# Fitting a nanobody to an acidic face of a DUF2185 protein

How can a binder cover a surface where glutamates lie among aromatic and aliphatic side chains? Nonpolar groups benefit from burial, but carboxylates resist giving up their water. That was the problem at this site on a DUF2185 domain-containing protein from Gammaproteobacteria.

Target sequence: MKFNDNYGVYVCPHVFNQESPVFVCVRDPDGDWQFFCHDEECPENSEPHLIGVGHLTEADPSINELTTLAPNTFAERQSPEEPWLFGEIE

Starting nanobody: DVQLVESGGGLVQAGGSLRLSCAASGFTIDDYNMYWGRQAPGKGREWVSGIFTIGNLKAYASSVKGRFTISRDNAKNTLYLQMNNLKPEDTALYYCARGESPSSYSHYWGQGTQVTVSS

A model of the two together, with the target as the first chain:
Amino acid sequence: MKFNDNYGVYVCPHVFNQESPVFVCVRDPDGDWQFFCHDEECPENSEPHLIGVGHLTEADPSINELTTLAPNTFAERQSPEEPWLFGEIE
Amino acid sequence: DVQLVESGGGLVQAGGSLRLSCAASGFTIDDYNMYWGRQAPGKGREWVSGIFTIGNLKAYASSVKGRFTISRDNAKNTLYLQMNNLKPEDTALYYCARGESPSSYSHYWGQGTQVTVSS
């Protein structure tokens, strides 16, 4: 299963500026996908950018594995070469 | 100065439970993302679970989600992995690891503790 390339998702500035690959994805309670770098403070310290998800999936097809995330859950990985770990936001 | 010492492994029958411990020294475990990994004979390493500083969130590989629970006790500076409903495919050397900021890949891990699940 894959994202439609034009589907809008939120990204942190570090991912937006291509300074970092995606390390964390959160699907919020409203059902939107949020993508972050490895900096754990970034979600609270940065303003997100809205982009078409195709910009992420073209560079990293493993992002398409995240289409199955439920709202209020997240995925994290150790590097772009490692599988995703999956968790729930409590 | 950084050390991670795993314990609590052993031989257990399928369906059984074990709790692994990872005693940390040289750093405070709640300042870092902490992880459990495992390596079965003849296979590559596999990350099993992580516990994160932000929100105290926990994550699991699909193969163990619902059966394993990661936790930490900051007063004892110790990470735990509660493993329930163990299966023979869970047989592996289990090790804990410290994630690094800005990288989540750990450079510090111990020798591991062996878990063997008999059918």
């Amino acid at each position: 299963m894959k994202f439609n390339d034009n589907y809008g998702v939120y990204v942190c500035p570090h991912v937006f500026n291509q300074e970092s690959p995606v390390f964390v994805c959160v699907r919020d309670p409203d059902g939107d996908w949020q993508f972050f770098c490895h900096d754990e403070e970034c979600p609270e310290n940065s303003e997100p950018h809205l982009i078409g998800v195709g910009h992420l999936t073209e560079a990293d097809p493993s992002i398409n594995e995240l289409t199955t995330l439920a709202p209020n859950t997240f995925a994290e990985r150790q590097s772009p070469e490692e599988p995703w770990l999956f968790g729930e936001i409590e | 100065d950084v050390q991670l010492v795993e314990s609590g492994g052993g031989l257990v029958q399928a369906g059984g439970s074990l709790r692994l411990s990872c005693a940390a020294s040289g750093f405070t475990i709640d300042d870092y993302n902490m992880y459990w990994g495992r390596q079965a004979p003849g296979k590559g390493r596999e990350w099993v679970s992580g516990i994160f500083t932000i929100g105290n969130l926990k994550a699991y590989a699909s193969s163990v989600k619902g059966r394993f629970t990661i936790s930490r006790d900051n007063a004892k500076n110790t990470l735990y992995l509660q493993m329930n409903n163990l299966k023979p495919e869970d047989t592996a050397l289990y090790y804990c690891a410290r994630g690094e900021s800005p990288s989540s890949y750990s450079h510090y891990w111990g020798q591991g503790t062996q878990v063997t699940v008999s059918s």

All structures and binding effects here were computed; none was measured. A script made each mutation on the baseline, the best design up to that point. Residues are numbered sequentially along each chain, without an antibody numbering scheme.

## 1. Ala59Trp

The binder's Ala59, in CDR2, sat against the target's Phe74, Leu85 and Phe86. With tryptophan there, the variant ranked worse. No reliable complex emerged, perhaps because the indole was too large for the space.

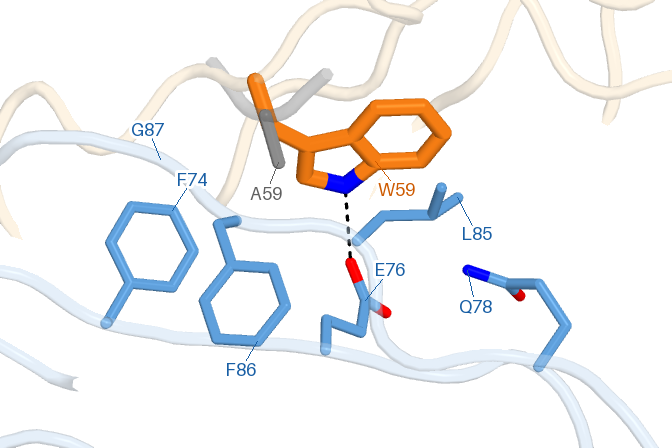
Ala59Trp, with the old side chain gray, the new one orange, and target residues including Phe74, Leu85 and Phe86 blue. In every panel, a dashed line is a polar contact in that particular model; the description keeps to bonds found in a majority of the models.

## 2. His107Tyr

In CDR3, His107 had no consistent contact with the target. Tyrosine ranked better and entered the baseline. It lay against target Gln78, which its longer ring system probably reached more easily. Elsewhere, binder Pro102 met target Glu40, while binder Tyr35 lost its hydrogen bonds to target Glu76 and Gln78.

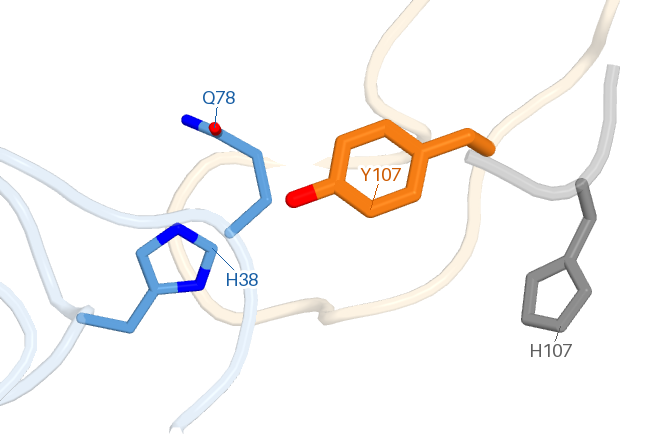
His107Tyr beside target His38 and Gln78.

## 3. Pro102Ala

Pro102, also in CDR3, now rested on target Glu40. The alanine variant ranked about the same, so proline stayed. Alanine only grazed target Asp39, suggesting that the proline's contact contributed little.

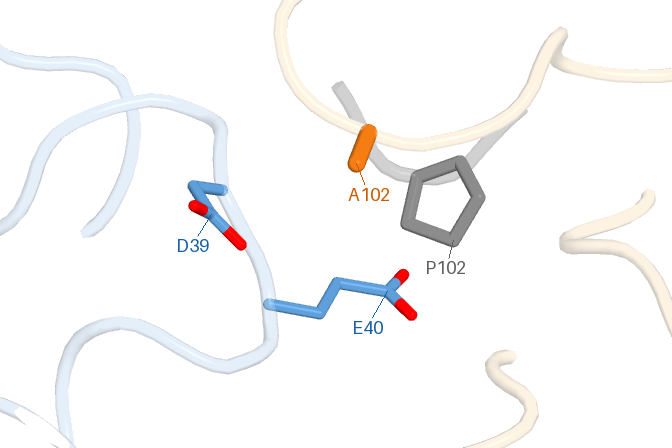
Pro102Ala with target Asp39 and Glu40.

## 4. Tyr107Ala

This mutation removed the binder ring that lay against target Gln78. The variant ranked far worse. It could not be placed reliably on the target, presumably because a methyl group could not replace the ring's surface.

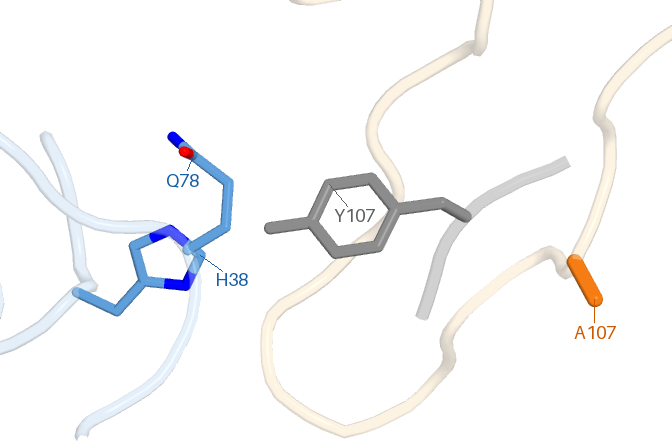
Tyr107Ala, overlaid on the earlier design's pose, with target His38 and Gln78.

## 5. Tyr107Asp

The same tyrosine, the partner of target Gln78, became aspartate. This ranked far worse, with no dependable binding geometry. Losing the ring may have been enough, although a negative charge near an acidic surface could have added to the cost.

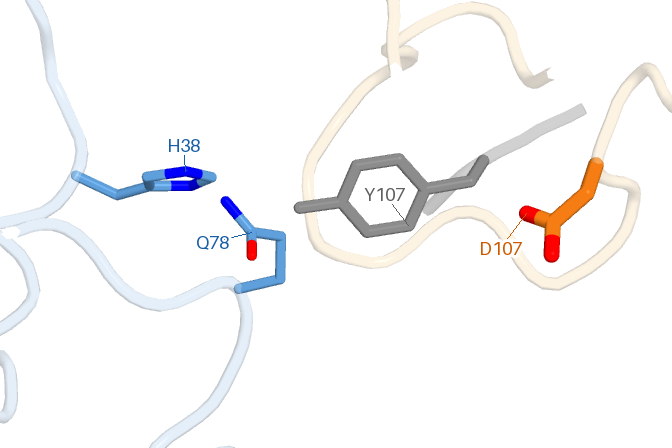
Tyr107Asp, superimposed on the earlier design's pose, near target His38 and Gln78.

## 6. Tyr105Phe

Tyr105 in CDR3 leaned on target Phe23 and His38. Removing its hydroxyl gave a variant that ranked worse. Phenylalanine kept Phe23 but lost His38, and binder Pro102 left target Glu40. The hydroxyl may have helped position the loop.

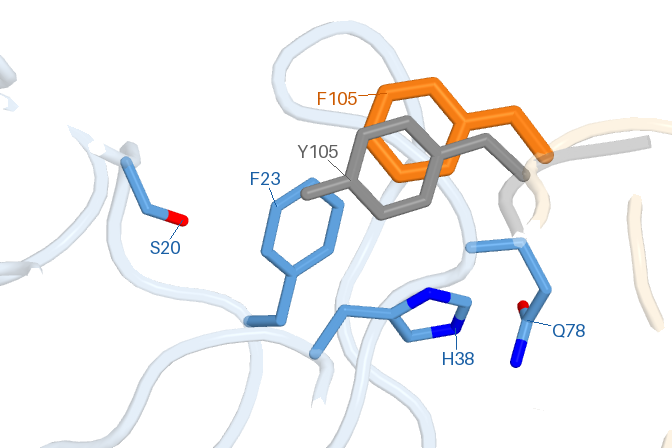
Tyr105Phe among target Ser20, Phe23, His38 and Gln78.

## 7. Phe52Lys

In CDR2, Phe52 covered target Phe74 and Glu76. Lysine ranked level with the baseline and was not kept. It formed salt bridges to target Glu40 and Glu76, while binder Ala59 gained contact with Glu76 and binder Pro102 lost Glu40. The charge pairing plausibly just repaid the lost aromatic packing.

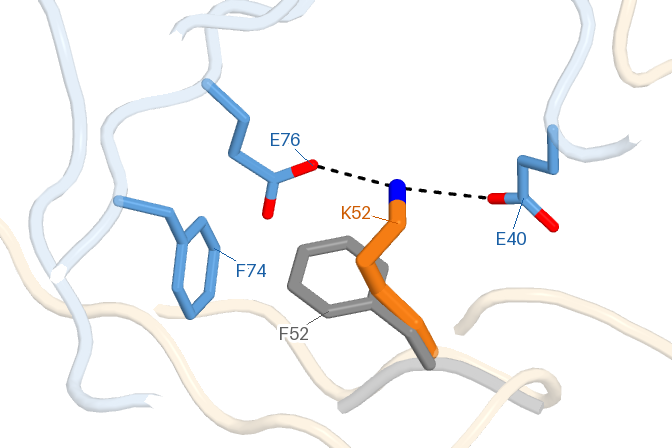
Phe52Lys with target Glu40, Phe74 and Glu76.

## 8. Tyr105Ile

Isoleucine replaced the CDR3 tyrosine that touched target Phe23 and His38. The result ranked far worse, and its placement was uncertain. Since phenylalanine had cost less, a flat ring seemed to matter beyond simple hydrophobicity.

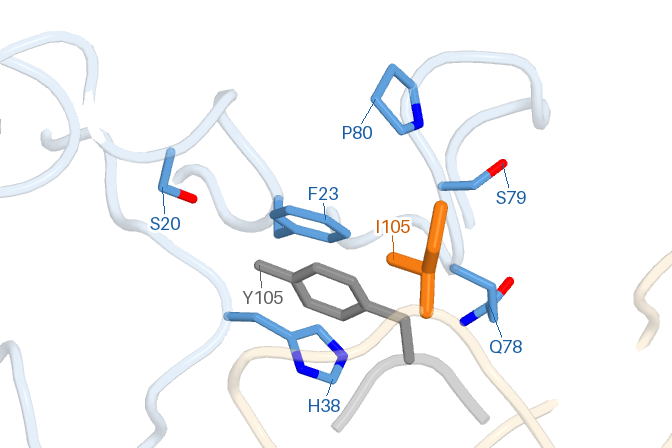
Tyr105Ile with target residues including Phe23, His38, Ser79 and Pro80.

## 9. Tyr107Ile

Binder Tyr107, still against target Gln78, was exchanged for isoleucine. The variant ranked far worse and yielded no trustworthy complex. Small, acidic and branched replacements had now fared alike, which pointed to a need for aromatic shape.

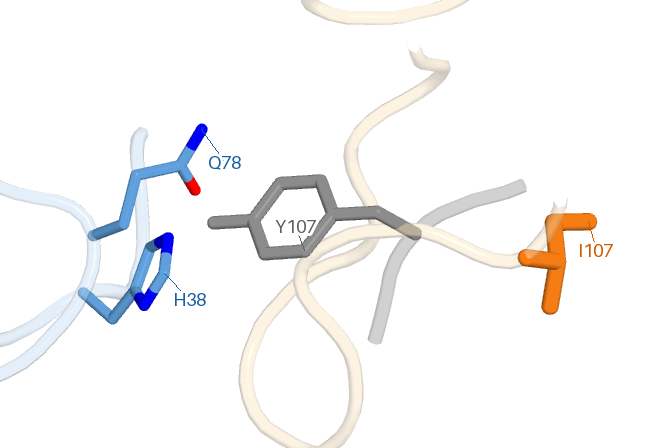
Tyr107Ile near target His38 and Gln78.

## 10. Phe52Arg

Arginine took the place of the binder ring covering target Phe74 and Glu76. This variant ranked better and became the baseline, carrying Tyr107 with it.

Like lysine, arginine formed salt bridges to target Glu40 and Glu76, with the same changes at binder Ala59 and Pro102. Unlike lysine, it also packed against those glutamates. Its flat guanidinium group probably supplied charge while preserving some of a ring's broad contact.

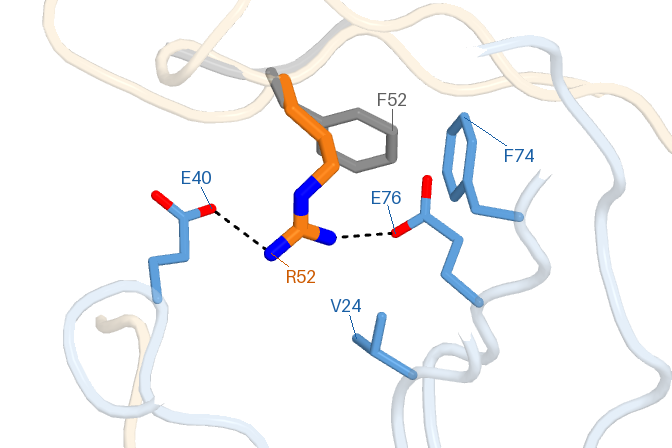
Phe52Arg among target Val24, Glu40, Phe74 and Glu76.

## 11. Gly99Leu

Gly99 in CDR3 made no lasting target contact. Leucine ranked better and joined Arg52 and Tyr107 in the baseline.

It merely brushed target His38, but other contacts shifted. Binder Tyr35 regained its hydrogen bond to target Glu76 and packed against it, and Arg52 traded packing on target Glu40 for Phe74. Hydrogen bonds from binder Thr53 to target Glu40 and from the binder's Pro102 backbone to target His38 disappeared. The benefit may have come from reseating the loops, though the contacts gave no clear explanation.

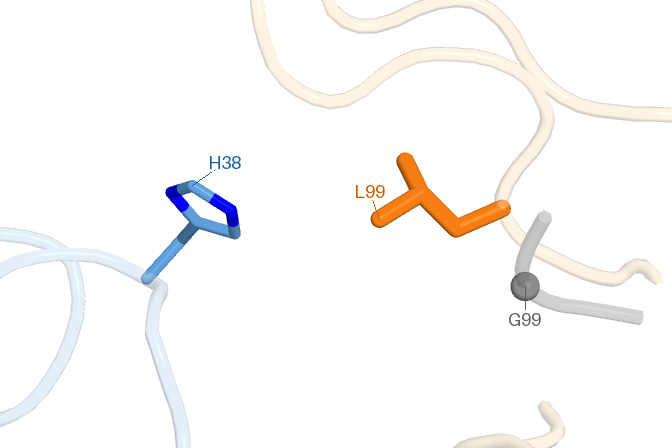
Gly99Leu beside target His38.

## 12. Ile54Arg

Ile54 in CDR2 lay against target Glu40. Arginine left the ranking essentially unchanged and was not retained. It touched target Glu40 and Pro43 and formed a salt bridge to Glu44. The cost of desolvating and ordering a long side chain may have cancelled that gain.

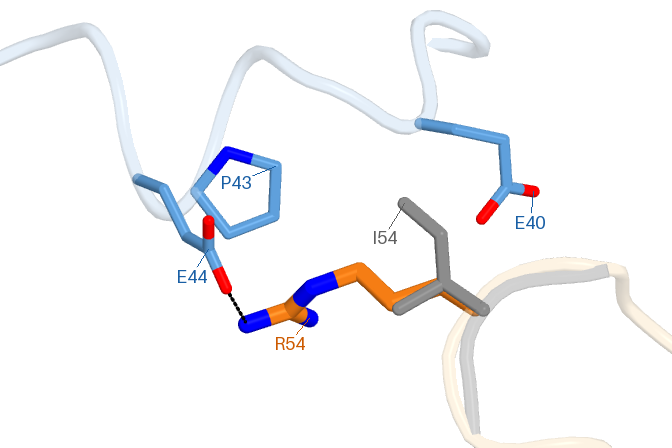
Ile54Arg with target Glu40, Pro43 and Glu44.

## 13. Leu57Gln

The binder's Leu57, in CDR2, rested on target Phe74. With glutamine, the design ranked worse. That contact survived, and binder Arg52 and Thr53 recovered contacts with target Glu40, but binder Tyr105 lost target Ser79. A polar amide was probably a poorer neighbor for the phenyl ring.

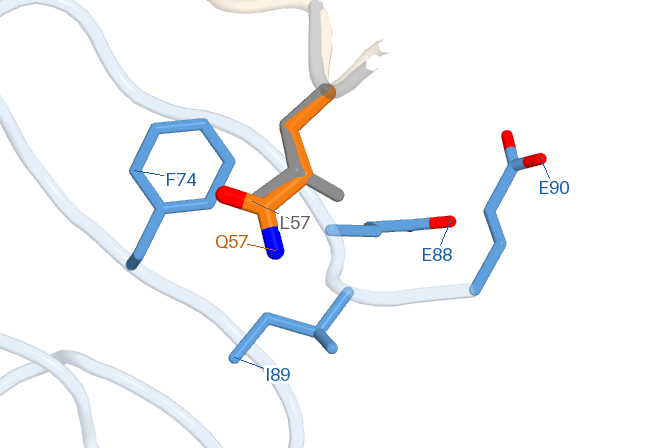
Leu57Gln near target Phe74, Glu88, Ile89 and Glu90.

## 14. Arg52Tyr

Binder Arg52 paired with target Glu40 and Glu76 and packed against Phe74 and Glu76. Tyrosine ranked far worse. It kept the packing and hydrogen-bonded to Glu76, while binder Thr53 regained Glu40 and binder Ala59 lost Glu76. The missing salt bridges were the likeliest cause.

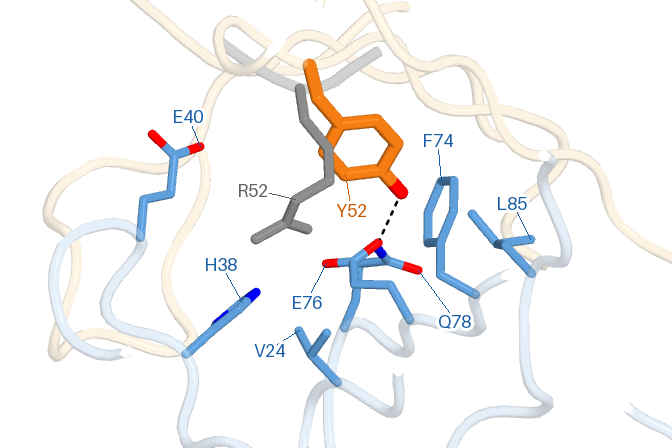
Arg52Tyr with target residues including Glu40, Phe74 and Glu76.

## 15. Lys58Glu

Lys58 in CDR2 only skimmed target Phe74, Phe86, Gly87 and Glu88. The charge-reversed variant ranked worse. Its contacts were unchanged and did not explain this, although longer-range repulsion from the acidic target could have been responsible.

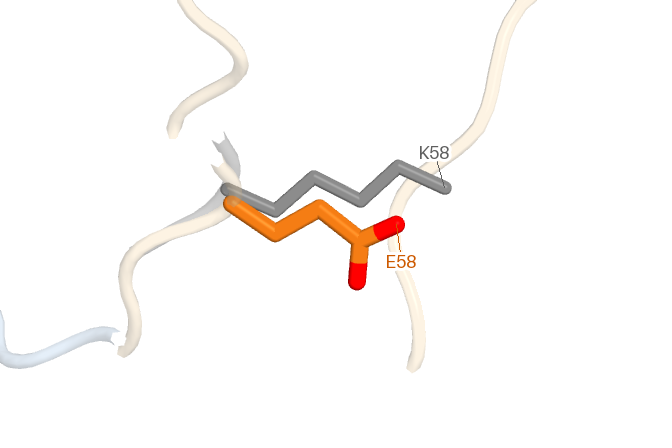
Lys58Glu, with no target residue near enough to be drawn.

## 16. Arg52His

Histidine replaced the binder arginine that bridged target Glu40 and Glu76 and touched Phe74. It ranked worse, so arginine remained. Histidine packed against those glutamates and hydrogen-bonded to them, but formed no salt bridge. A mostly neutral imidazole apparently made only a partial substitute for a positive charge.

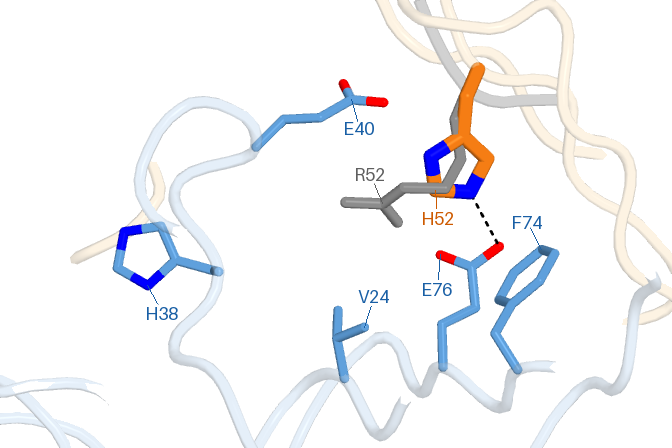
Arg52His with target residues including His38, Glu40 and Glu76.

## What the predictions favored

The best design was Phe52Arg/Gly99Leu/His107Tyr. It ranked far better than the starting nanobody, and its interface was predicted with confidence.

Final sequence: DVQLVESGGGLVQAGGSLRLSCAASGFTIDDYNMYWGRQAPGKGREWVSGIRTIGNLKAYASSVKGRFTISRDNAKNTLYLQMNNLKPEDTALYYCARLESPSSYSYYWGQGTQVTVSS

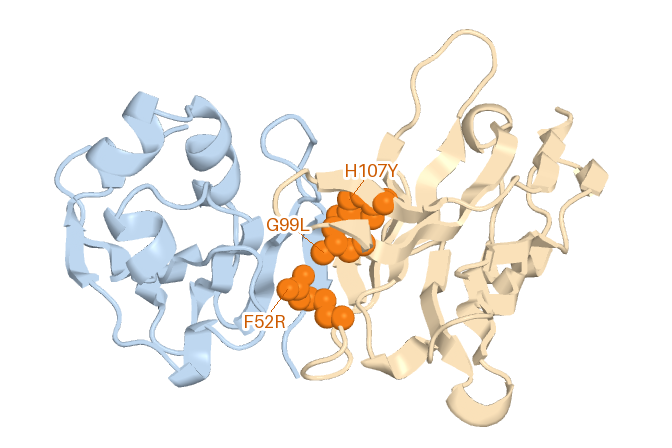
The whole final complex, with the target pale blue, the binder pale orange, and the Phe52Arg/Gly99Leu/His107Tyr side chains as orange spheres.

So what did this target want? At binder position 52, the predictions favored arginine, combining salt bridges to target Glu40 and Glu76 with packing on Phe74. Binder Asn33 and Tyr35 added hydrogen bonds to Glu40 and Glu76, respectively.

In CDR3, they favored tyrosine at 105, against target Phe23, Ser79 and Pro80, and at 107, lying on target Gln78 and hydrogen-bonding to its backbone. Leucine was preferred to glycine at 99, probably for indirect reasons.

Along the target's nonpolar patch of Phe74, Leu85 and Phe86, they favored keeping binder Leu57 hydrophobic and Ala59 small. The nanobody framework took part too: Trp47 covered target Gln78, Glu82 and Leu85, and binder Tyr60 paired backbone to backbone with target Phe86.

Binder positions 54 and 102 tolerated the mutations tried, without benefit. For predicted binding, the things to avoid were nonaromatic residues at 105 or 107, a neutral replacement for Arg52, great bulk at 59, a polar amide at 57 and a negative charge at 58.